# Mutating a helical minibinder against an Oligoflexus response regulator

The target is a response regulator from Oligoflexus, or possibly one domain of it.

Target sequence: MIQKPCLIIAEDSRTIRDQLLFFLKLPELDVLPAEDGIEALALFDANKDRVRIILTDIHMPKLEGLELARILREDRSFTGPIIVLTQQGDNAMIRKARELGVNGWLIKPFKGEELLQIIKRILSEEKQKKKEVS

Starting binder, 69 residues: PSKEEIDELASKLYEALYQAVQNAESEEEKKRVYKLAEIVQGFLDILLAEPDPDISEETIKRARELLAQ

Predicted complex (target, then binder):
């Protein structure tokens, strides 16, 4: 039985988290919300075999998003896409994110439908890779 | 409005939007609900970004009107 893929959201704003959960509702995807980087890491460790995508804000309490990305890349060997939610004017943080292998960023405020299309594209590319290998 | 009040409003709005998606009888109805969801997102984004109380009050009033539908 193939495990359902999951996407972890690390976002400390309840309103933005609710927006993300609403727009990313897909029957083939589990979306797991976290309020900070520590909770996101715990969700990753509990689900590591099926985590396909990480979506994280940069500024969060306890563990910030770029530090979360570094831990996932360096300590957890996560190779999947990491997408960062950022504010206009965060160019230095965007450069740091690229150094960590972050695959994309979305400037707040974002349109939920645009994010959904990005996620669908990423999931479609993962399916194509599996077919080519087998 | 406080961050907590914005969070409570958002929770109610997205619960209503979720119910509207579940109750939609056609893809066209579902599309209309997602278009409304984009408008709701825009109002909430303004509330989160703008500290001006007059603008925030008008945005909250419009959100309450949407809930009353």
């Amino acid at each position: 039985m193939i495990q359902k893929p999951c996407l972890i959201i690390a976002e400390d704003s309840r309103t933005i988290r609710d927006q993300l959960l609403f727009f990313l509702k897909l029957p083939e995807l589990d979306v797991l919300p976290a309020e900070d980087g520590i909770e996101a890491l715990a969700l990753f460790d509990a689900n590591k075999d099926r985590v396909r995508i990480i979506l994280t804000d940069i500024h969060m309490p306890k563990l910030e998003g770029l530090e979360l990305a570094r831990i996932l890349r360096e300590d957890r060997s996560f190779t999947g896409p990491i997408i960062v939610l950022t504010q206009q004017g965060d160019n230095a943080m965007i450069r740091k994110a690229r150094e960590l292998g972050v695959n994309g960023w979305l400037i707040k405020p974002f349109k939920g439908e645009e994010l959904l299309q990005i996620i669908k594209r990423i999931l479609s590319e993962e399916k194509q890779k599996k077919k080519e290998v087998s | 409005p406080s961050k907590e009040e914005i969070d409570e409003l958002a929770s109610k709005l997205y619960e209503a939007l979720y119910q509207a998606v579940q109750n939609a009888e056609s893809e066209e109805e579902k599309k209309r609900v997602y278009k409304l969801a984009e408008i709701v997102q825009g109002f909430l984004d303004i509330l989160l970004a703008e500290p001006d109380p007059d603008i925030s009050e008008e945005t909250i009033k419009r959100a309450r009107e949407l809930l009353a539908q």

The site centres on a target helix that runs from polar R14, T15, D18 and Q19 to aromatic F22 and F23. Beside it, the target's P109–K111 loop leads into another helix at G112 and E113. The binder covers this surface with its helices 1 and 2.

All structures and outcomes here come from computation, and none has been measured at the bench. Every mutation is in the binder, and each mutant is built on and compared with the running best, initially the starting design.

## Mutant 1: L17F/N23K/Q41M

On helix 1, L17 rests on target F22 and N23 has no steady partner. Q41, on helix 2, touches target F23 and K111 and hydrogen-bonds to the backbone of F110 and G112. Predicted binding is about the same, so the starting design stays. The mutant has no reliable pose, leaving the individual effects unclear.

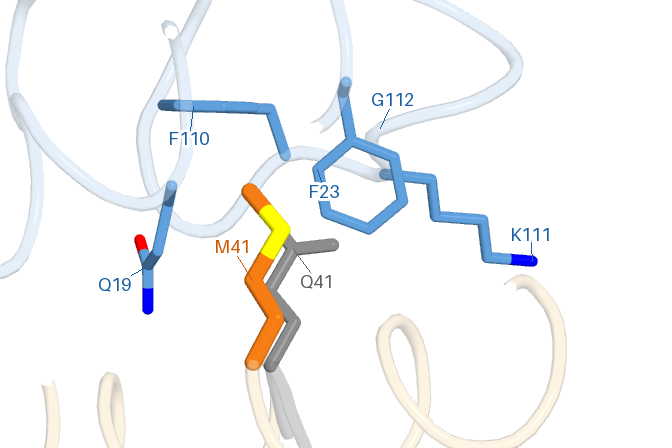
Q41M near target F23, F110 and G112, with the old side chain gray, the new one orange and target residues blue. The close-ups each come from a single predicted structure, whose polar contacts are dashed; only those that persist from model to model count as bonds in the text.

## Mutant 2: D45Q

D45, on helix 2, hydrogen-bonds to target Q19 and lies against P109. The mutant is a comparable predicted binder and is not kept. Glutamine preserves both contacts and reaches the target's F110 backbone, while binder E38 gains hydrogen bonds to the backbone of target G112 and E113. These extra bonds bring no clear benefit here.

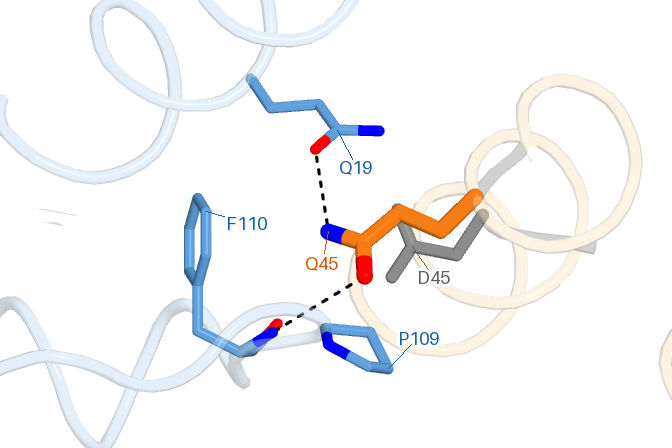
D45Q beside target Q19, P109 and F110.

## Mutant 3: G42M

G42 sits on helix 2 without a steady target contact. Predicted binding is essentially unchanged, and glycine stays. Methionine finds no partner either, which probably explains the indifference, although binder L48 loses its contact with target I16.

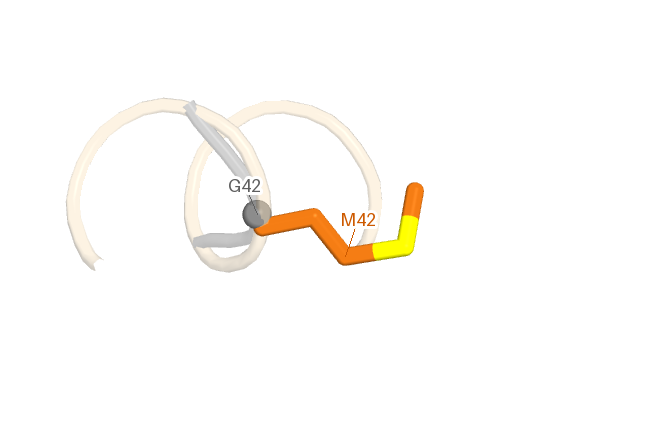
G42M, with no target residue close enough to draw.

## Mutant 4: Y34S

Y34, on helix 2, leans on target F22. The serine mutant is a poorer predicted binder. It cannot be placed with confidence, but serine is presumably too small to cover the phenylalanine as the tyrosine ring does.

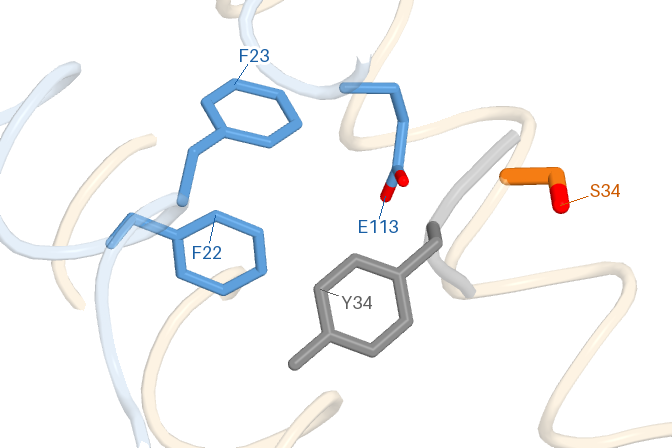
Y34S laid onto the earlier design's pose, near target F22, F23 and E113.

## Mutant 5: E8D/L17F/Q41I

E8, on helix 1, forms a salt bridge with target R14, while L17 meets target F22 and Q41 bonds to the target's F110 and G112 backbone. This combination is a poorer predicted binder, with an uncertain pose. Aspartate has less reach and β-branched isoleucine cannot make glutamine's side-chain hydrogen bonds, but no single mutation can be blamed.

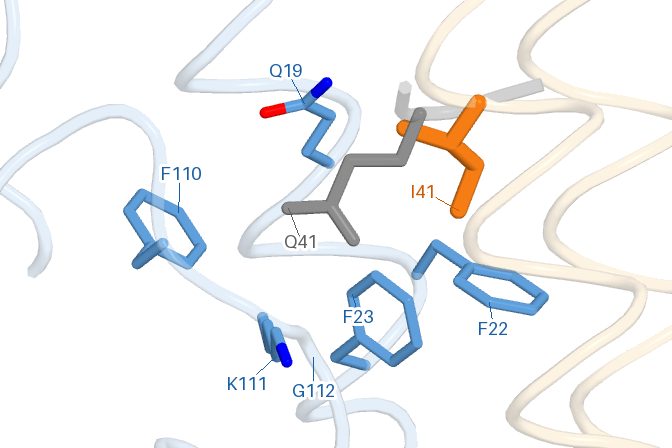
Q41I among target Q19, F22, F23 and F110–G112.

## Mutant 6: L17F/Q41S/D45Q

L17 touches target F22, Q41 spans target F23 and F110–G112, and D45 engages target Q19 and P109. The result is a far better predicted binder, and it becomes the running best.

F17 stays on target F22. S41 settles against target Q19, bonding to it through the binder backbone, and Q45 adds packing and a backbone hydrogen bond at target F110. Binder Y14 gains a bond to target Q19. Binder E38 now meets target K111 and the G112 backbone, and escapes the like charge of E113. Since D45Q alone was neutral and L17F appeared in two mutants without a gain, the small serine may be what lets its neighbours seat properly.

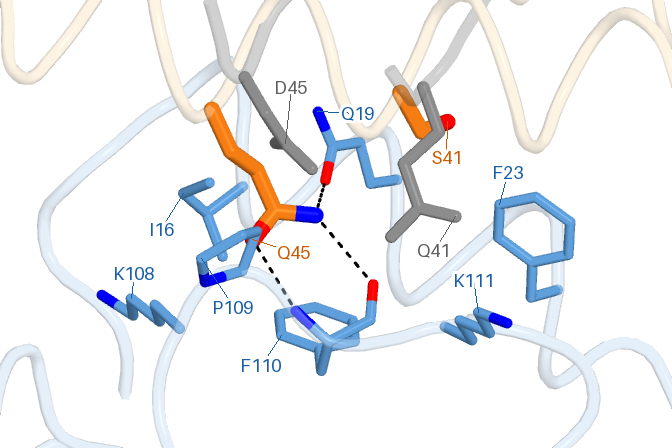
D45Q and Q41S with target Q19, F23 and K108–K111.

## Mutant 7: Y14N

Y14, on helix 1, lies across target D18, Q19 and F22 and hydrogen-bonds to Q19. With asparagine, the design is a far poorer predicted binder. N14 only grazes target D18 and F22, and binder D7 and Y18 lose contacts too, although S41 gains a bond to target Q19. The large ring seems to steady much of helix 1 on the target.

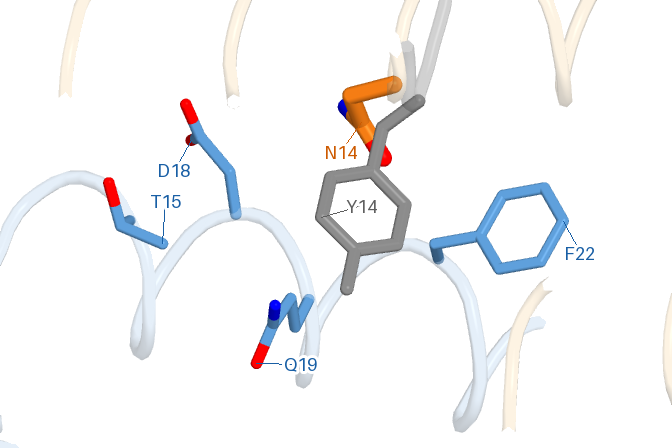
Y14N facing target T15, D18, Q19 and F22.

## Mutant 8: V21N/E38L

V21, on helix 1, brushes target F22. E38, on helix 2, contacts target F23 and K111 and bonds to the G112 and E113 backbone. This is a much poorer predicted binder, and its pose is unreliable. Leucine cannot accept those hydrogen bonds, and asparagine puts a polar group beside an aromatic ring; either could be responsible.

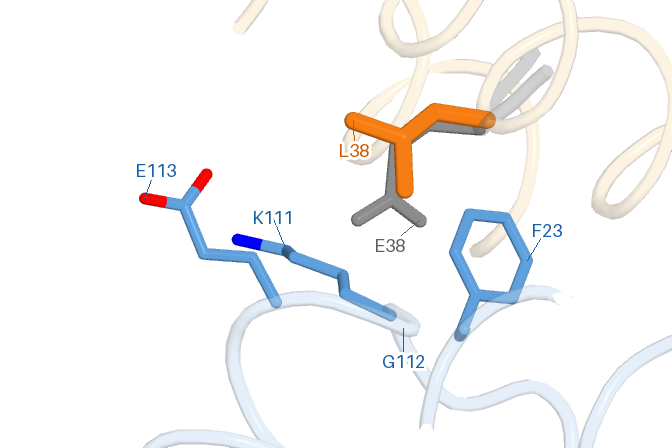
E38L near target F23, K111, G112 and E113.

## Mutant 9: A49E

A49, on helix 2, has no consistent contact with the target. The mutant is a better predicted binder and takes over as the running best. E49 makes only glancing contact with target Q87. A polar side chain may suit this rim, but so slight a contact hardly explains the gain.

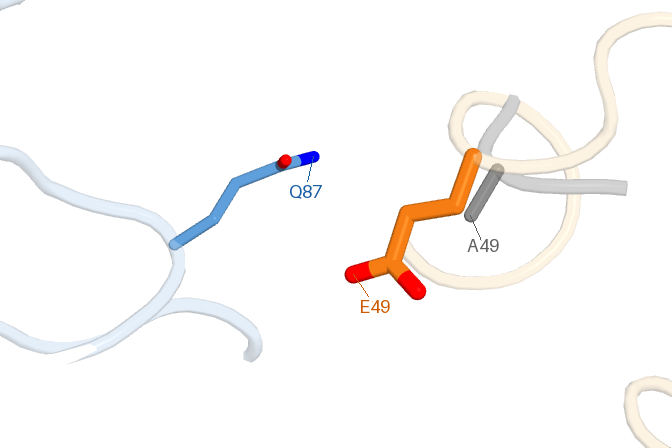
A49E beside target Q87.

## Mutant 10: F17V

F17 sits against target F22. Valine makes the design a far poorer predicted binder, with no dependable pose. Leucine and phenylalanine both reach F22, so valine is probably too short, and it is also less at home in a helix.

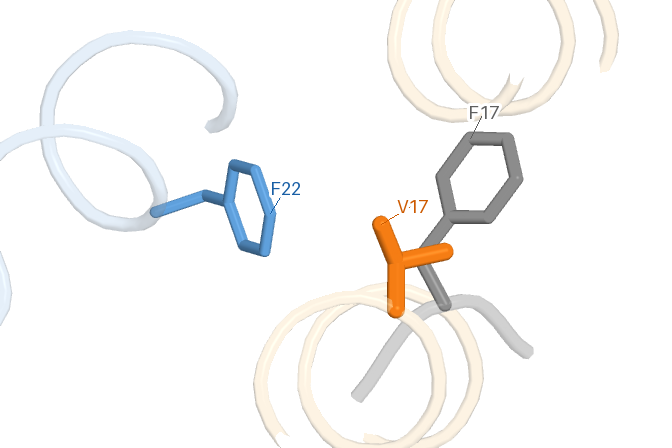
F17V opposite target F22.

## Mutant 11: Y34M

In the running best, Y34 covers both target F22 and F23. The methionine mutant is a much poorer predicted binder and cannot be placed reliably. Together with Y34S, this suggests that the position needs a broad, rigid ring and that hydrophobicity alone is insufficient.

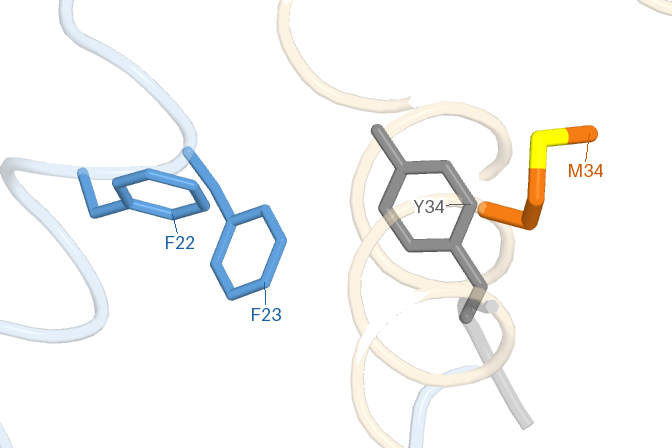
Y34M next to target F22 and F23.

## Mutant 12: E38N

E38 lies against target F23, K111 and G112, bonding to the backbone of G112 and E113. The mutant is a poorer predicted binder. N38 retains only the F23 contact and the G112 bond. Glutamate's length and charge likely suit the start of this target helix, where backbone NH groups lack partners of their own.

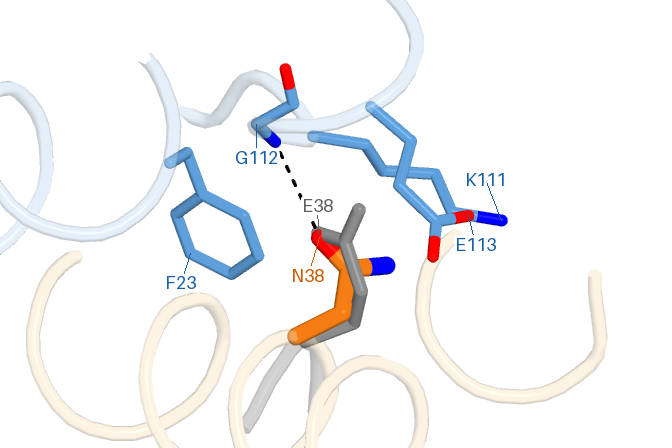
E38N with target F23 and K111–E113.

## Mutant 13: Y18D/E38M/Q45F

Y18, on helix 1, touches target F22 and K25 and bonds to the F22 backbone. E38 holds the target's G112 and E113 backbone, and Q45 bonds to target Q19 and F110. Together the mutations give a far poorer predicted binder.

D18 stays on target F22 and gains a salt bridge with K25. M38 touches only target K111, F45 lies on target Q87, K108 and P109, and binder S41 loses its backbone bond to target Q19. The new contacts apparently cannot repay the lost hydrogen bonds, though the cost cannot be divided among the mutations.

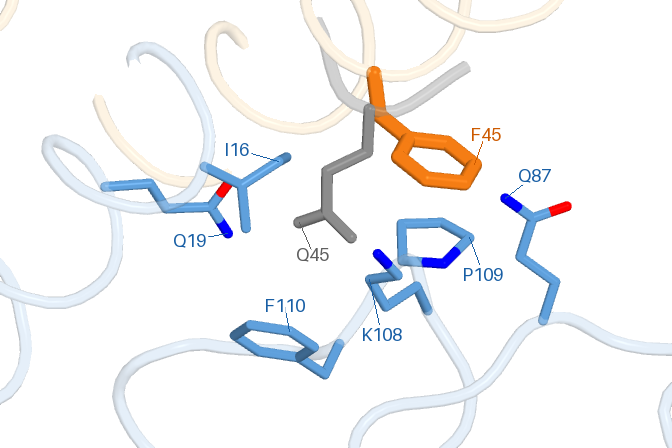
Q45F among target Q19, Q87 and K108–F110.

## Mutant 14: S56M/E65K

S56 and E65 are on helix 3, and neither steadily touches the target. This mutant is a better predicted binder, and both mutations are carried forward. M56 and K65 have no steady partners either, so the contacts do not explain the improvement.

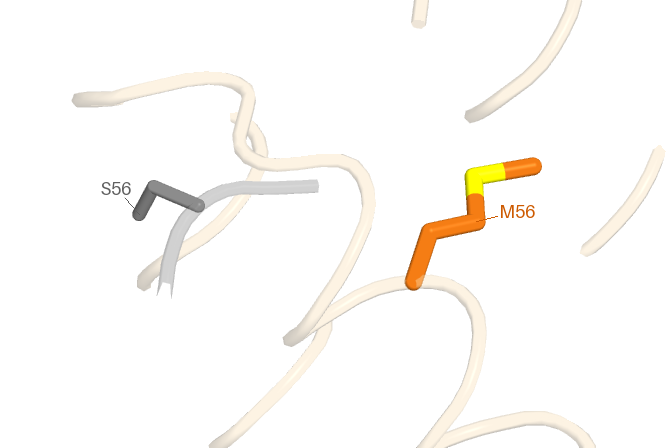
S56M with the old binder laid onto the new pose and no target residue near enough to draw.

## Mutant 15: D7F

D7, early in helix 1, rests on target R14 and hydrogen-bonds to the side chain and backbone of T15. The phenylalanine mutant is a far poorer predicted binder. Its pose is uncertain, but a bulky nonpolar ring presumably cannot replace a carboxylate that caps the start of the target helix.

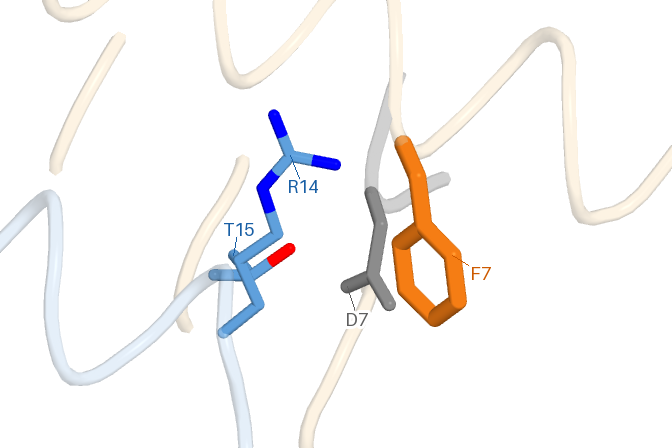
D7F laid onto the earlier design's pose, beside target R14 and T15.

## Mutant 16: S41Q

S41 nestles against target Q19, and this mutation restores the original glutamine. The revertant is a far poorer predicted binder. Q41 regains target F23 and the bonds to the F110 and G112 backbone, but binder Y14 loses its bond to target Q19 and binder Y18 comes off target F22. This isolates position 41: the longer side chain seems to make its own contacts at the expense of helix 1.

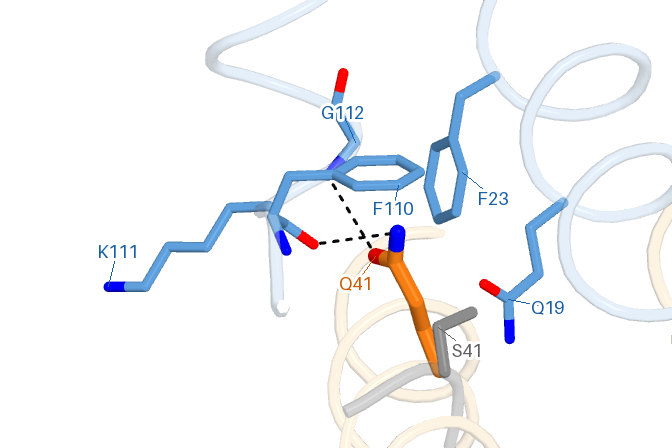
S41Q amid target Q19, F23 and F110–G112.

## Mutant 17: S41A/E49A/M56S

S41 contacts target Q19, E49 skims target Q87, and M56 has no steady partner. The mutant is a much poorer predicted binder. A41 touches target Q19 and F23, and contacts at binder positions 49 and 56 are unchanged, but Y14 loses target D18 and its bond to Q19. Serine's hydroxyl may matter, though reversing two other retained mutations could also account for the loss.

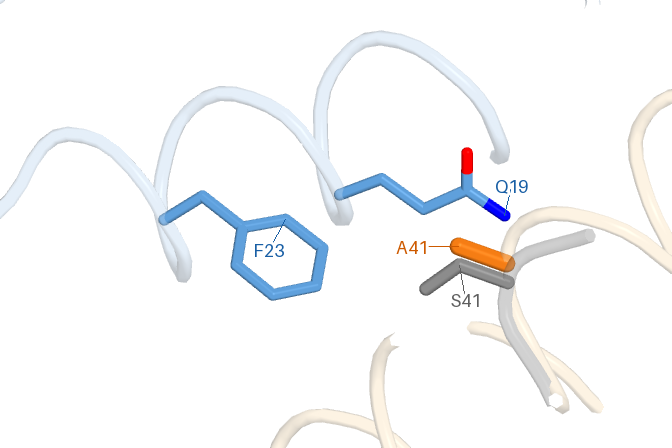
S41A near target Q19 and F23.

## What this target wants from a binder

The overall best is mutant 14, which carries L17F/Q41S/D45Q/A49E/S56M/E65K. It is a far better predicted binder than the start, with a confidently modelled interface.

Final sequence: PSKEEIDELASKLYEAFYQAVQNAESEEEKKRVYKLAEIVSGFLQILLEEPDPDIMEETIKRARKLLAQ

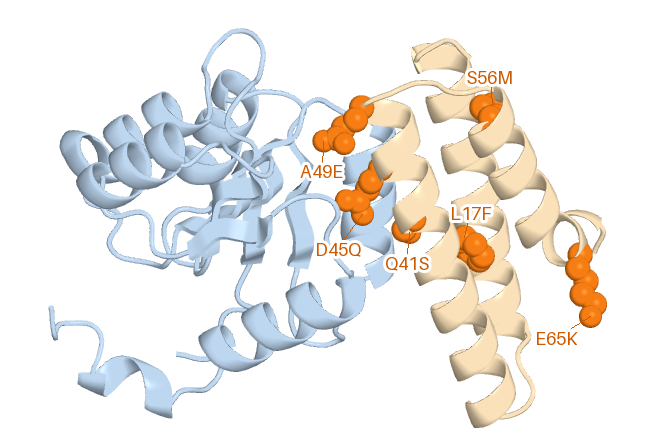
The final complex, with the target pale blue, the binder pale orange and side chains that differ from the start as orange spheres.

The predictions favor large rings around the target's aromatic patch: binder Y14 and F17 on F22, and Y34 across F22 and F23, with binder Y18, V21 and A37 completing the cover. They also favor carboxylates where target helices begin, with binder D7 at T15 and binder E38 at G112 and E113. In the middle, they favor serine at binder position 41 against target Q19, accompanied by Q45 bridging to the target's F110 backbone, although that glutamine gave no gain alone. Binder E49 and the M56/K65 pair help for reasons the contacts leave open.

The predictions argue against replacing the rings at 14, 17 and 34 with small or flexible side chains, putting hydrophobic residues where polar ones bond to the target backbone, and lengthening residue 41 for the sake of extra local contacts.